Substitutions in a nanobody against a Bacteroidota type 11 methyltransferase

The target was methyltransferase type 11 from Bacteroidota, possibly a single domain of it.

Target sequence: MKTVEIFKTDVRDEKNACKIIKFLLAKYNNVYKINFDLEDEDNILRVEANRTEIKIRDIIQTVVGLGYRCERIK

Starting nanobody, numbered sequentially rather than by an antibody scheme: QVQLQESGGGSVQAGGSLKLSCAASGRTYIIYEMGWFRQAPGQDREFVATIDYDGDTDYADSVKGRFTISRDNAKNTGYLQMNSLKPEDTAVYYCAAALGGRLRSGGAEDYWGQGTQVTVSS

In silico complex, binder last:
């Protein structure tokens, strides 16, 4: 069963987005599909999982710890 | 909705070289990992090489030292330089892209090209 969580961020460029993707993939042992839509004015972070729980608070805390704003969008 | 177009395939003598290209278009997302896979007639598709956005690479043992994967992030284009080609390298070569994961993780939303034939004659 696929689940998806979407987050508003202030990540604005591909290099920083890539660093975040790489960090999150490594932290969660590559179990998530992670991408940014930087053309969206909310700089959307999208996290998708298949048969695995999305650790929403962990993801938010991680992105904030890297120096960015991050909040879940319902 | 990423569209991948391979080019550079063809026929070459054993010991020769070819360079494959894979141009990605239609995207609004980051292509985190690009890769090449190949399929010979009657065989399963096999891994050849991957490269992530930072340029970190991985290769199948059968091609190490002979093939080099690279990418140009500004052009969203991947390349596979194939040197010292052998008849067993004959296959259809497929470019693949994963937007936010690893290609070999089995994700259903990986994108694939149509394939380009590489033929190596002895």
């Amino acid at each position: 069963m696929k689940t998806v969580e979407i987050f508003k961020t202030d990540v604005r460029d591909e290099k920083n987005a890539c660093k975040i993707i790489k960090f999150l993939l490594a932290k969660y042992n590559n179990v998530y599909k992670i991408n940014f839509d930087l053309e969206d004015e909310d700089n959307i972070l999208r996290v998708e999982a298949n048969r695995t729980e999305i650790k929403i608070r962990d993801i938010i805390q991680t992105v904030v710890g890297l120096g960015y704003r991050c909040e879940r969008i319902k | 909705q990423v569209q991948l177009q391979e080019s550079g395939g063809g026929s070459v003598q054993a010991g020769g070289s070819l360079k494959l290209s894979c141009a990605a278009s239609g995207r609004t997302y980051i292509i985190y990992e690009m890769g090449w896979f190949r399929q010979a007639p009657g065989q399963d598709r096999e891994f050849v090489a991957t490269i992530d956005y930072d340029g970190d690479t991985d290769y199948a043992d059968s091609v190490k030292g002979r093939f080099t994967i690279s990418r140009d992030n500004a052009k969203n284009t991947g390349y596979l330089q194939m040197n010292s080609l052998k008849p067993e390298d004959t296959a259809v070569y497929y470019c693949a892209a994963a937007l936010g994961g690893r290609l070999r993780s089995g994700g259903a939303e990986d994108y694939w090209g149509q394939g380009t034939q590489v033929t190596v004659s002895s």

All structures and outcomes came from comparing computed models of the complex, and none was measured.

(1) For p.Ala108Ile in CDR3, the predicted affinity was flagged as flat. Alanine had only grazed target Lys2, whereas isoleucine packed against target Lys33. The added contact brought no evident benefit, and the starting design remained the incumbent.

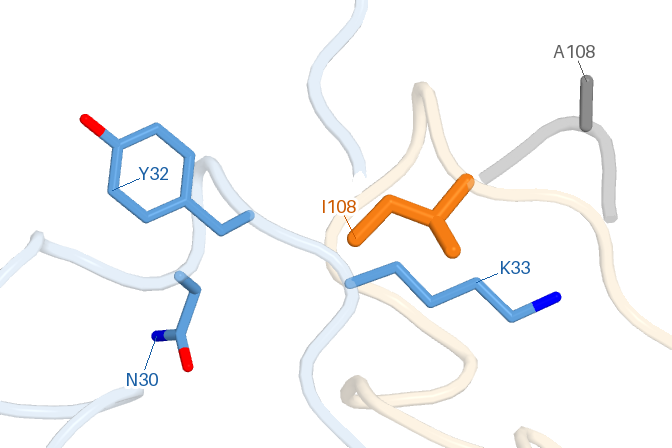
The p.Ala108Ile site near target Asn30, Tyr32 and Lys33, with the old binder overlaid on the new pose (old side chain gray, new orange, target residues blue). The close-ups each come from a single predicted structure, whose polar contacts are dashed; the text follows the consensus of the predictions, so the two can differ.

(2) The variant combining p.Tyr53Lys, p.Leu99Gln and p.Gly100Gln looked like a worse predicted binder than the incumbent. It could not be placed reliably on the target. Previously, Tyr53 in CDR2 had hydrogen-bonded to target Glu14 and packed against Glu14 and Cys18. In CDR3, Leu99 had brushed target Ile34 and Asn35, while Gly100 paired backbone to backbone with Ile34. No single substitution could be blamed, and all were dropped.

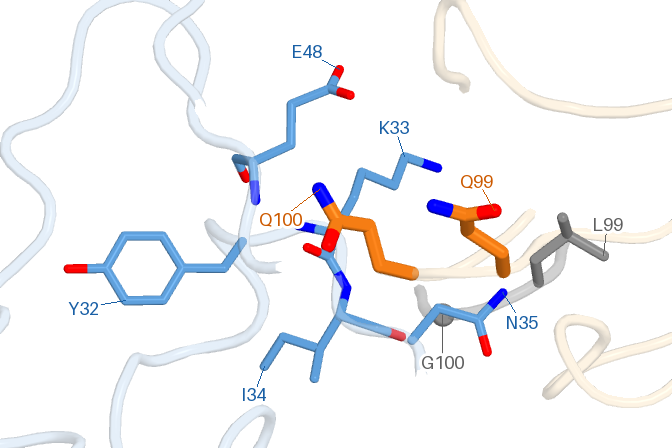
The p.Leu99Gln and p.Gly100Gln sites overlaid on the earlier pose, near target Lys33, Ile34 and Asn35.

(3) Introduced into CDR1, p.Tyr32Phe improved the predicted affinity. Both rings packed against Ile21, Lys22 and Leu25 on a target helix, so the contacts did not explain the gain. Possibly this largely nonpolar patch favored a ring with no hydroxyl to desolvate. The variant became the incumbent.

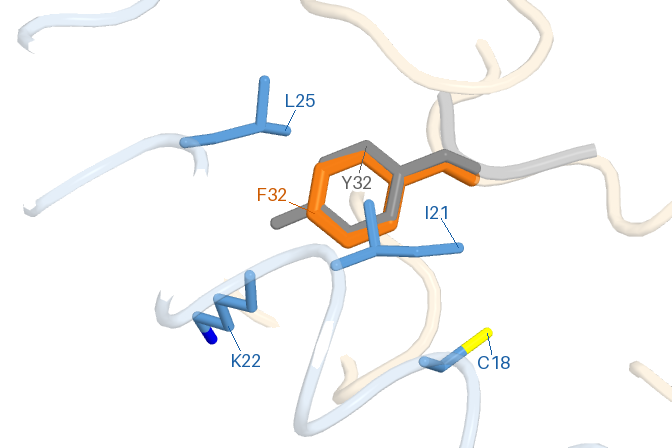
The p.Tyr32Phe site against target Cys18, Ile21, Lys22 and Leu25.

(4) Checked in silico, p.Ala108Gly looked like a wash. Alanine had no consistent target contact in the incumbent, and glycine merely skimmed target Lys33. With neither a larger nor a smaller residue mattering, position 108 seemed peripheral, and alanine stayed.

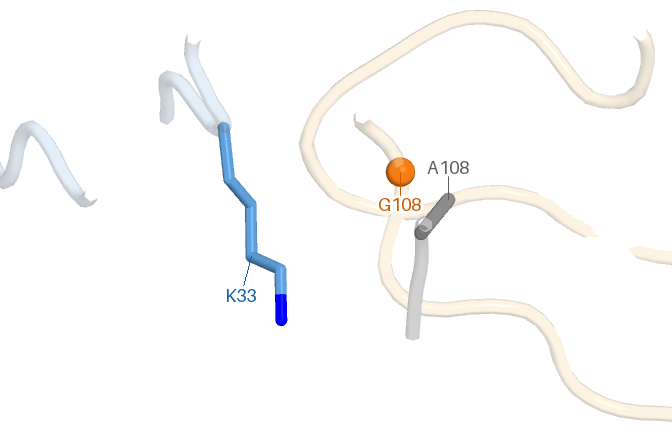
The p.Ala108Gly site beside target Lys33.

(5) For p.Asp54Glu in CDR2, the predicted affinity was flagged as up. Both acids formed a salt bridge with target Lys22. The extra methylene may have eased the geometry or offered more surface to the helix, though the unchanged pairing left the cause open. Glu54 was carried forward.

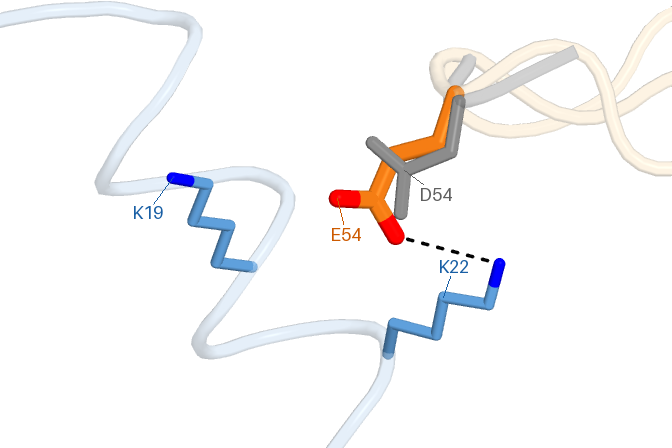
The p.Asp54Glu site with target Lys19 and Lys22.

(6) The p.Leu99Ser variant looked like a far better predicted binder and became the incumbent. Serine itself made only glancing contact with target Lys33 and Asn35, much as leucine had with Ile34 and Asn35. The larger changes lay elsewhere: the binder's Gly100 gained a backbone hydrogen bond to target Asn35, and its Glu109 a salt bridge to target Lys33, while its Thr28 lost packing on target Glu39. A small polar residue probably let CDR3 settle against the target strand.

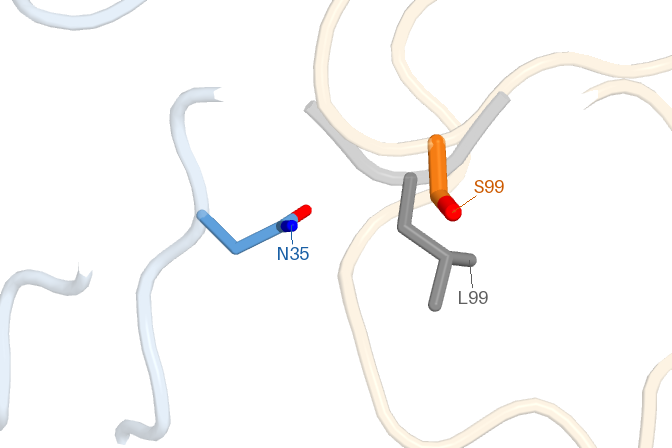
The p.Leu99Ser site beside target Asn35.

(7) Introduced into CDR1, p.Tyr29Arg severely compromised the predicted affinity and was discarded. Tyrosine had packed on target Asn35 and Phe36. Arginine kept only Asn35 and brought its positive charge close to target Arg46, a likely source of repulsion. The binder's Ile30 gained a backbone hydrogen bond to Asn35, but the Gly100 bond to that residue and the Glu109 salt bridge both disappeared.

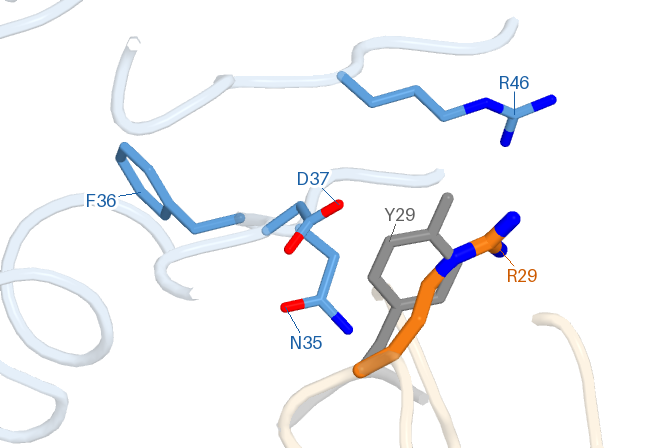
The p.Tyr29Arg site with target Asn35, Phe36, Asp37 and Arg46.

(8) Checked together in silico, p.Ile30Val, p.Tyr53Phe and p.Arg102Lys looked like a major downgrade and were not kept. In CDR1, Val30 retained isoleucine's packing on target Glu14 and Cys18, adding contact with Leu38 and a backbone pairing with Phe36. The neighboring Tyr29 shifted from target Phe36 to Asp37 and Arg46. Phe53 still packed on target Glu14, Lys15 and Cys18 but lacked the hydroxyl that had bonded to Glu14. In CDR3, Arg102 had sat near the like-charged target Lys22, whereas Lys102 made no lasting contact. The missing hydrogen bond was a plausible cost, although no variant isolated it.

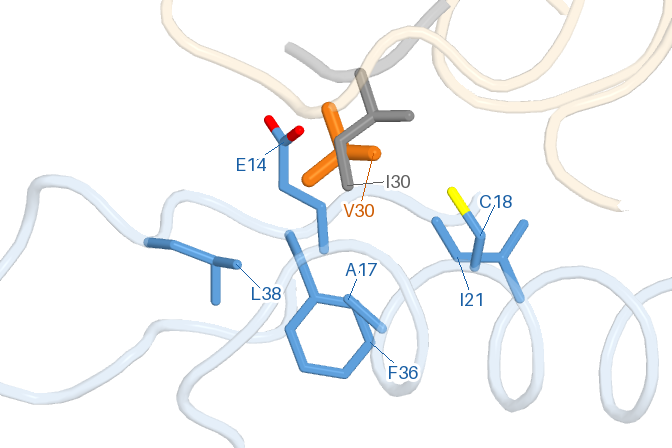
The p.Ile30Val site among target Glu14, Cys18, Phe36 and Leu38.

(9) For p.Ser99Val, the predicted affinity was flagged as sharply down, so serine stayed. Valine kept the faint contact with target Asn35 but not that with Lys33, and the binder's Gly100 lost its hydrogen bond to Asn35. As with leucine, a branched nonpolar side chain seemed to keep the loop from seating well.

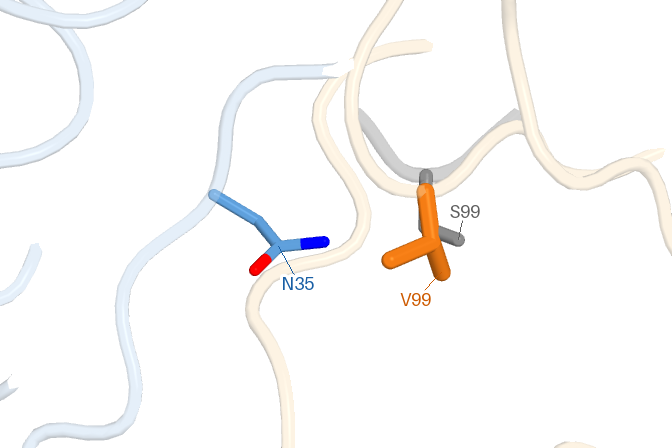
The p.Ser99Val site beside target Asn35.

(10) The variant combining p.Tyr29Met, p.Asp56Met and p.Ser105Gln looked like a far worse predicted binder and was set aside. Met29 held target Asn35 but lost Phe36. In CDR2, Met56 reduced a salt bridge with target Lys22 to a light touch, while Gln105 in CDR3 packed on target Asn30 as serine had. Ile30 again replaced Gly100 as the binder's backbone partner for Asn35. That echo of p.Tyr29Arg suggested a role for the lost ring, without excluding the other substitutions.

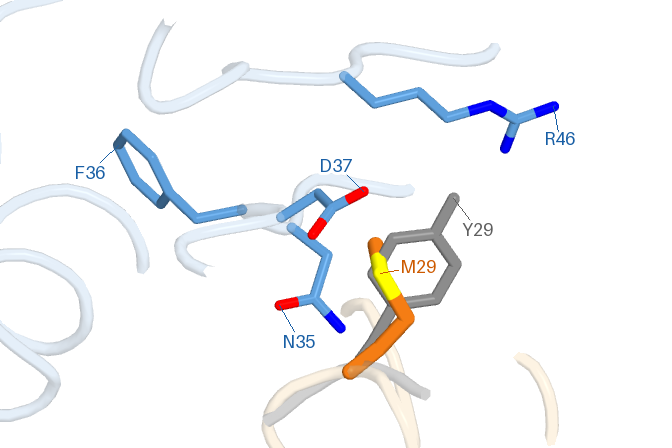
The p.Tyr29Met site with target Asn35, Phe36, Asp37 and Arg46.

(11) Introduced alone, p.Tyr53Arg badly compromised the predicted affinity and was dropped. Tyrosine's hydrogen bond to target Glu14 and packing on Glu14, Lys15 and Cys18 gave way to a model with no trustworthy binding mode. Arginine could in principle have paired with Glu14, but a flexible cation near Lys15 was probably a poor replacement for the ring. The earlier Lys53 variant fitted this reading.

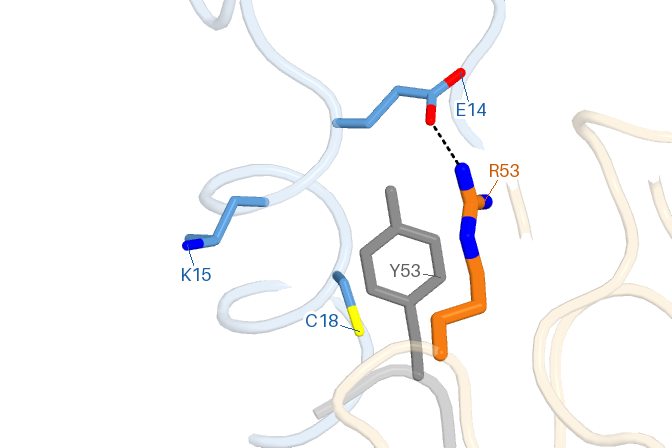
The p.Tyr53Arg site with target Glu14, Lys15 and Cys18.

(12) Checked in silico, p.Phe32Ser looked like a steep downgrade, and phenylalanine was retained. Serine preserved none of the packing on target Ile21, Lys22 and Leu25, presumably leaving that patch uncovered. Elsewhere in the binder, Tyr29 picked up target Asp37 and Arg46, the backbone bond to target Asn35 passed from Gly100 to Ile30, and Arg102 no longer sat near target Lys22. These adjustments did not compensate.

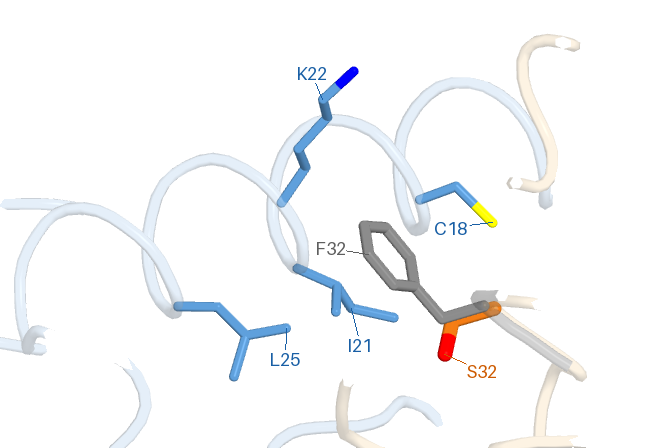
The p.Phe32Ser site facing target Cys18, Ile21, Lys22 and Leu25.

(13) For p.Glu54Ile, p.Ser105Arg and p.Glu109Asp together, the predicted affinity was flagged as up, and all were carried forward. Ile54 gave up the salt bridge to target Lys22, kept the packing on Lys19 and added Cys18, which the binder's Phe32 now also reached. Arg105 packed on target Asn30 as serine had. In CDR3, Asp109 preserved the salt bridge to target Lys33 and packed against it too. Closer packing may have outweighed the lost ion pair, but the credit could not be divided.

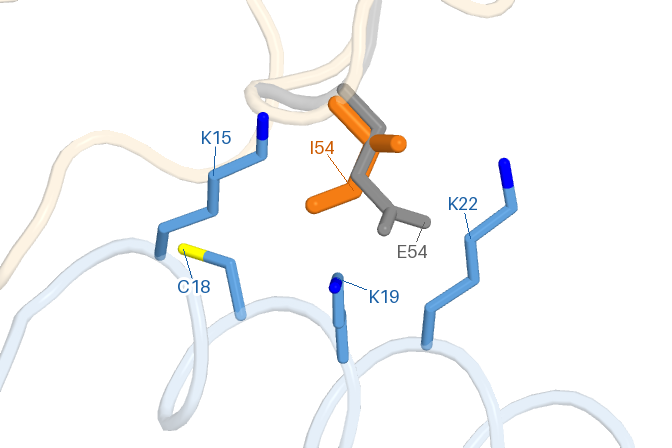
The p.Glu54Ile site with target Lys15, Cys18, Lys19 and Lys22.

(14) The p.Gly101Ser variant looked like a far worse predicted binder and was discarded. Both residues only skimmed target Leu25, so the contacts offered no explanation. This part of CDR3 may have needed a backbone conformation or a tight fit that only glycine allowed.

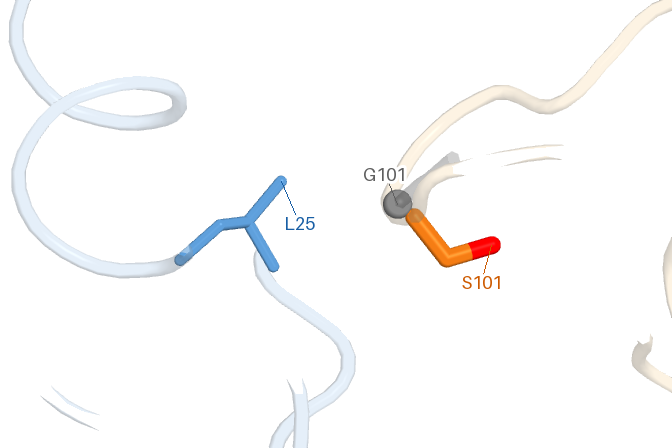
The p.Gly101Ser site beside target Leu25.

(15) Introduced into the binder, p.Asp56Gln roughly conserved the predicted affinity. The salt bridge to target Lys22 became a hydrogen bond with added packing, suggesting that a neutral polar partner could serve about as well as an acid. The incumbent kept Asp56.

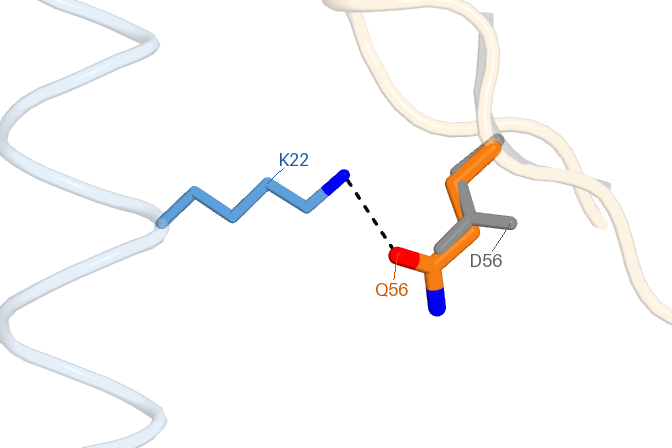
The p.Asp56Gln site with target Lys22.

(16) Checked together in silico, p.Tyr29Ser, p.Arg105Lys and p.Asp109Glu looked like a major downgrade and were not kept. No dependable pose emerged to compare with the incumbent's, in which Tyr29 packed on target Asn35 and Phe36, Arg105 on Asn30, and Asp109 bridged to Lys33. Because Glu109 had worked in earlier designs and position 105 had held its contact through several side chains, losing Tyr29 was the likeliest cause, though an unproven one.

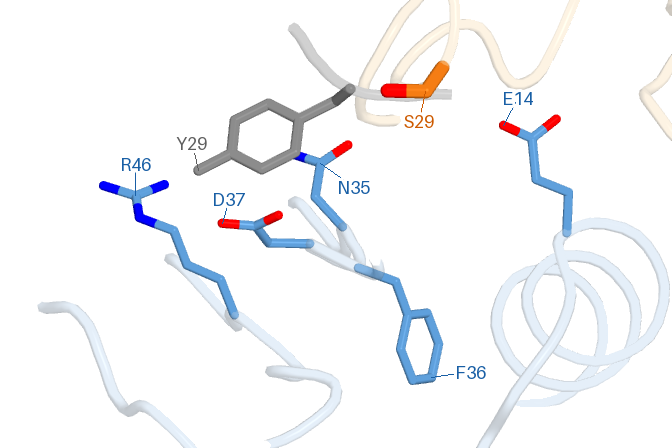
The p.Tyr29Ser site overlaid on the earlier pose, near target Asn35, Phe36, Asp37 and Arg46.

The best design overall was variant 13, which differed from the start by p.Tyr32Phe, p.Asp54Ile, p.Leu99Ser, p.Ser105Arg and p.Glu109Asp. It had a confidently modelled interface and was predicted to bind far better than the starting nanobody.

Final sequence: QVQLQESGGGSVQAGGSLKLSCAASGRTYIIFEMGWFRQAPGQDREFVATIDYIGDTDYADSVKGRFTISRDNAKNTGYLQMNSLKPEDTAVYYCAAASGGRLRRGGADDYWGQGTQVTVSS

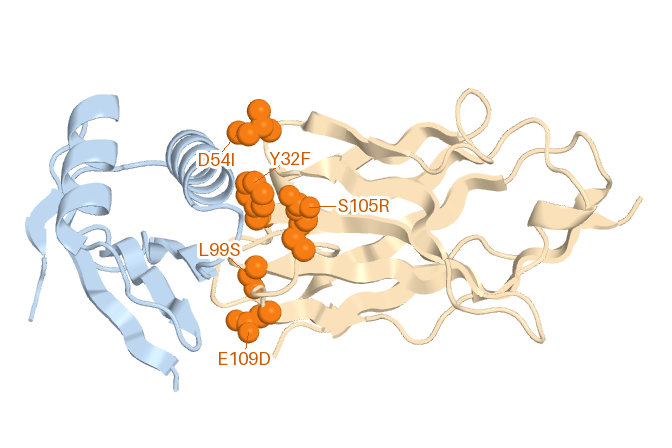
The whole final complex, with the target pale blue, the binder pale orange and side chains that differ from the start as orange spheres.

Against the target helix running from Glu14 to Leu25, the predictions favored aromatic and nonpolar packing edged with polar contacts. Binder Phe32 covered target Cys18, Ile21, Lys22 and Leu25, and Tyr53 combined ring packing with a hydrogen bond to Glu14. Binder Ile30 and Ile54 added packing around target Cys18. Salt bridges joined binder Arg27 to target Glu14, and binder Asp52 and Asp56 to target Lys22, although glutamine also served at 56.

Along the target strand from Lys33 to Phe36, the predictions favored tyrosine at binder position 29, an acid at 109 facing Lys33, and a compact Ser99, Gly100, Gly101 segment, with the Gly100 backbone bonded to target Ile34 and Asn35. Position 108 appeared indifferent. They disfavored arginine at 29 or 53, serine at 32 or 101, and branched nonpolar side chains at 99. Every variant that replaced Tyr29 or Tyr53, alone or in combination, was predicted to bind worse.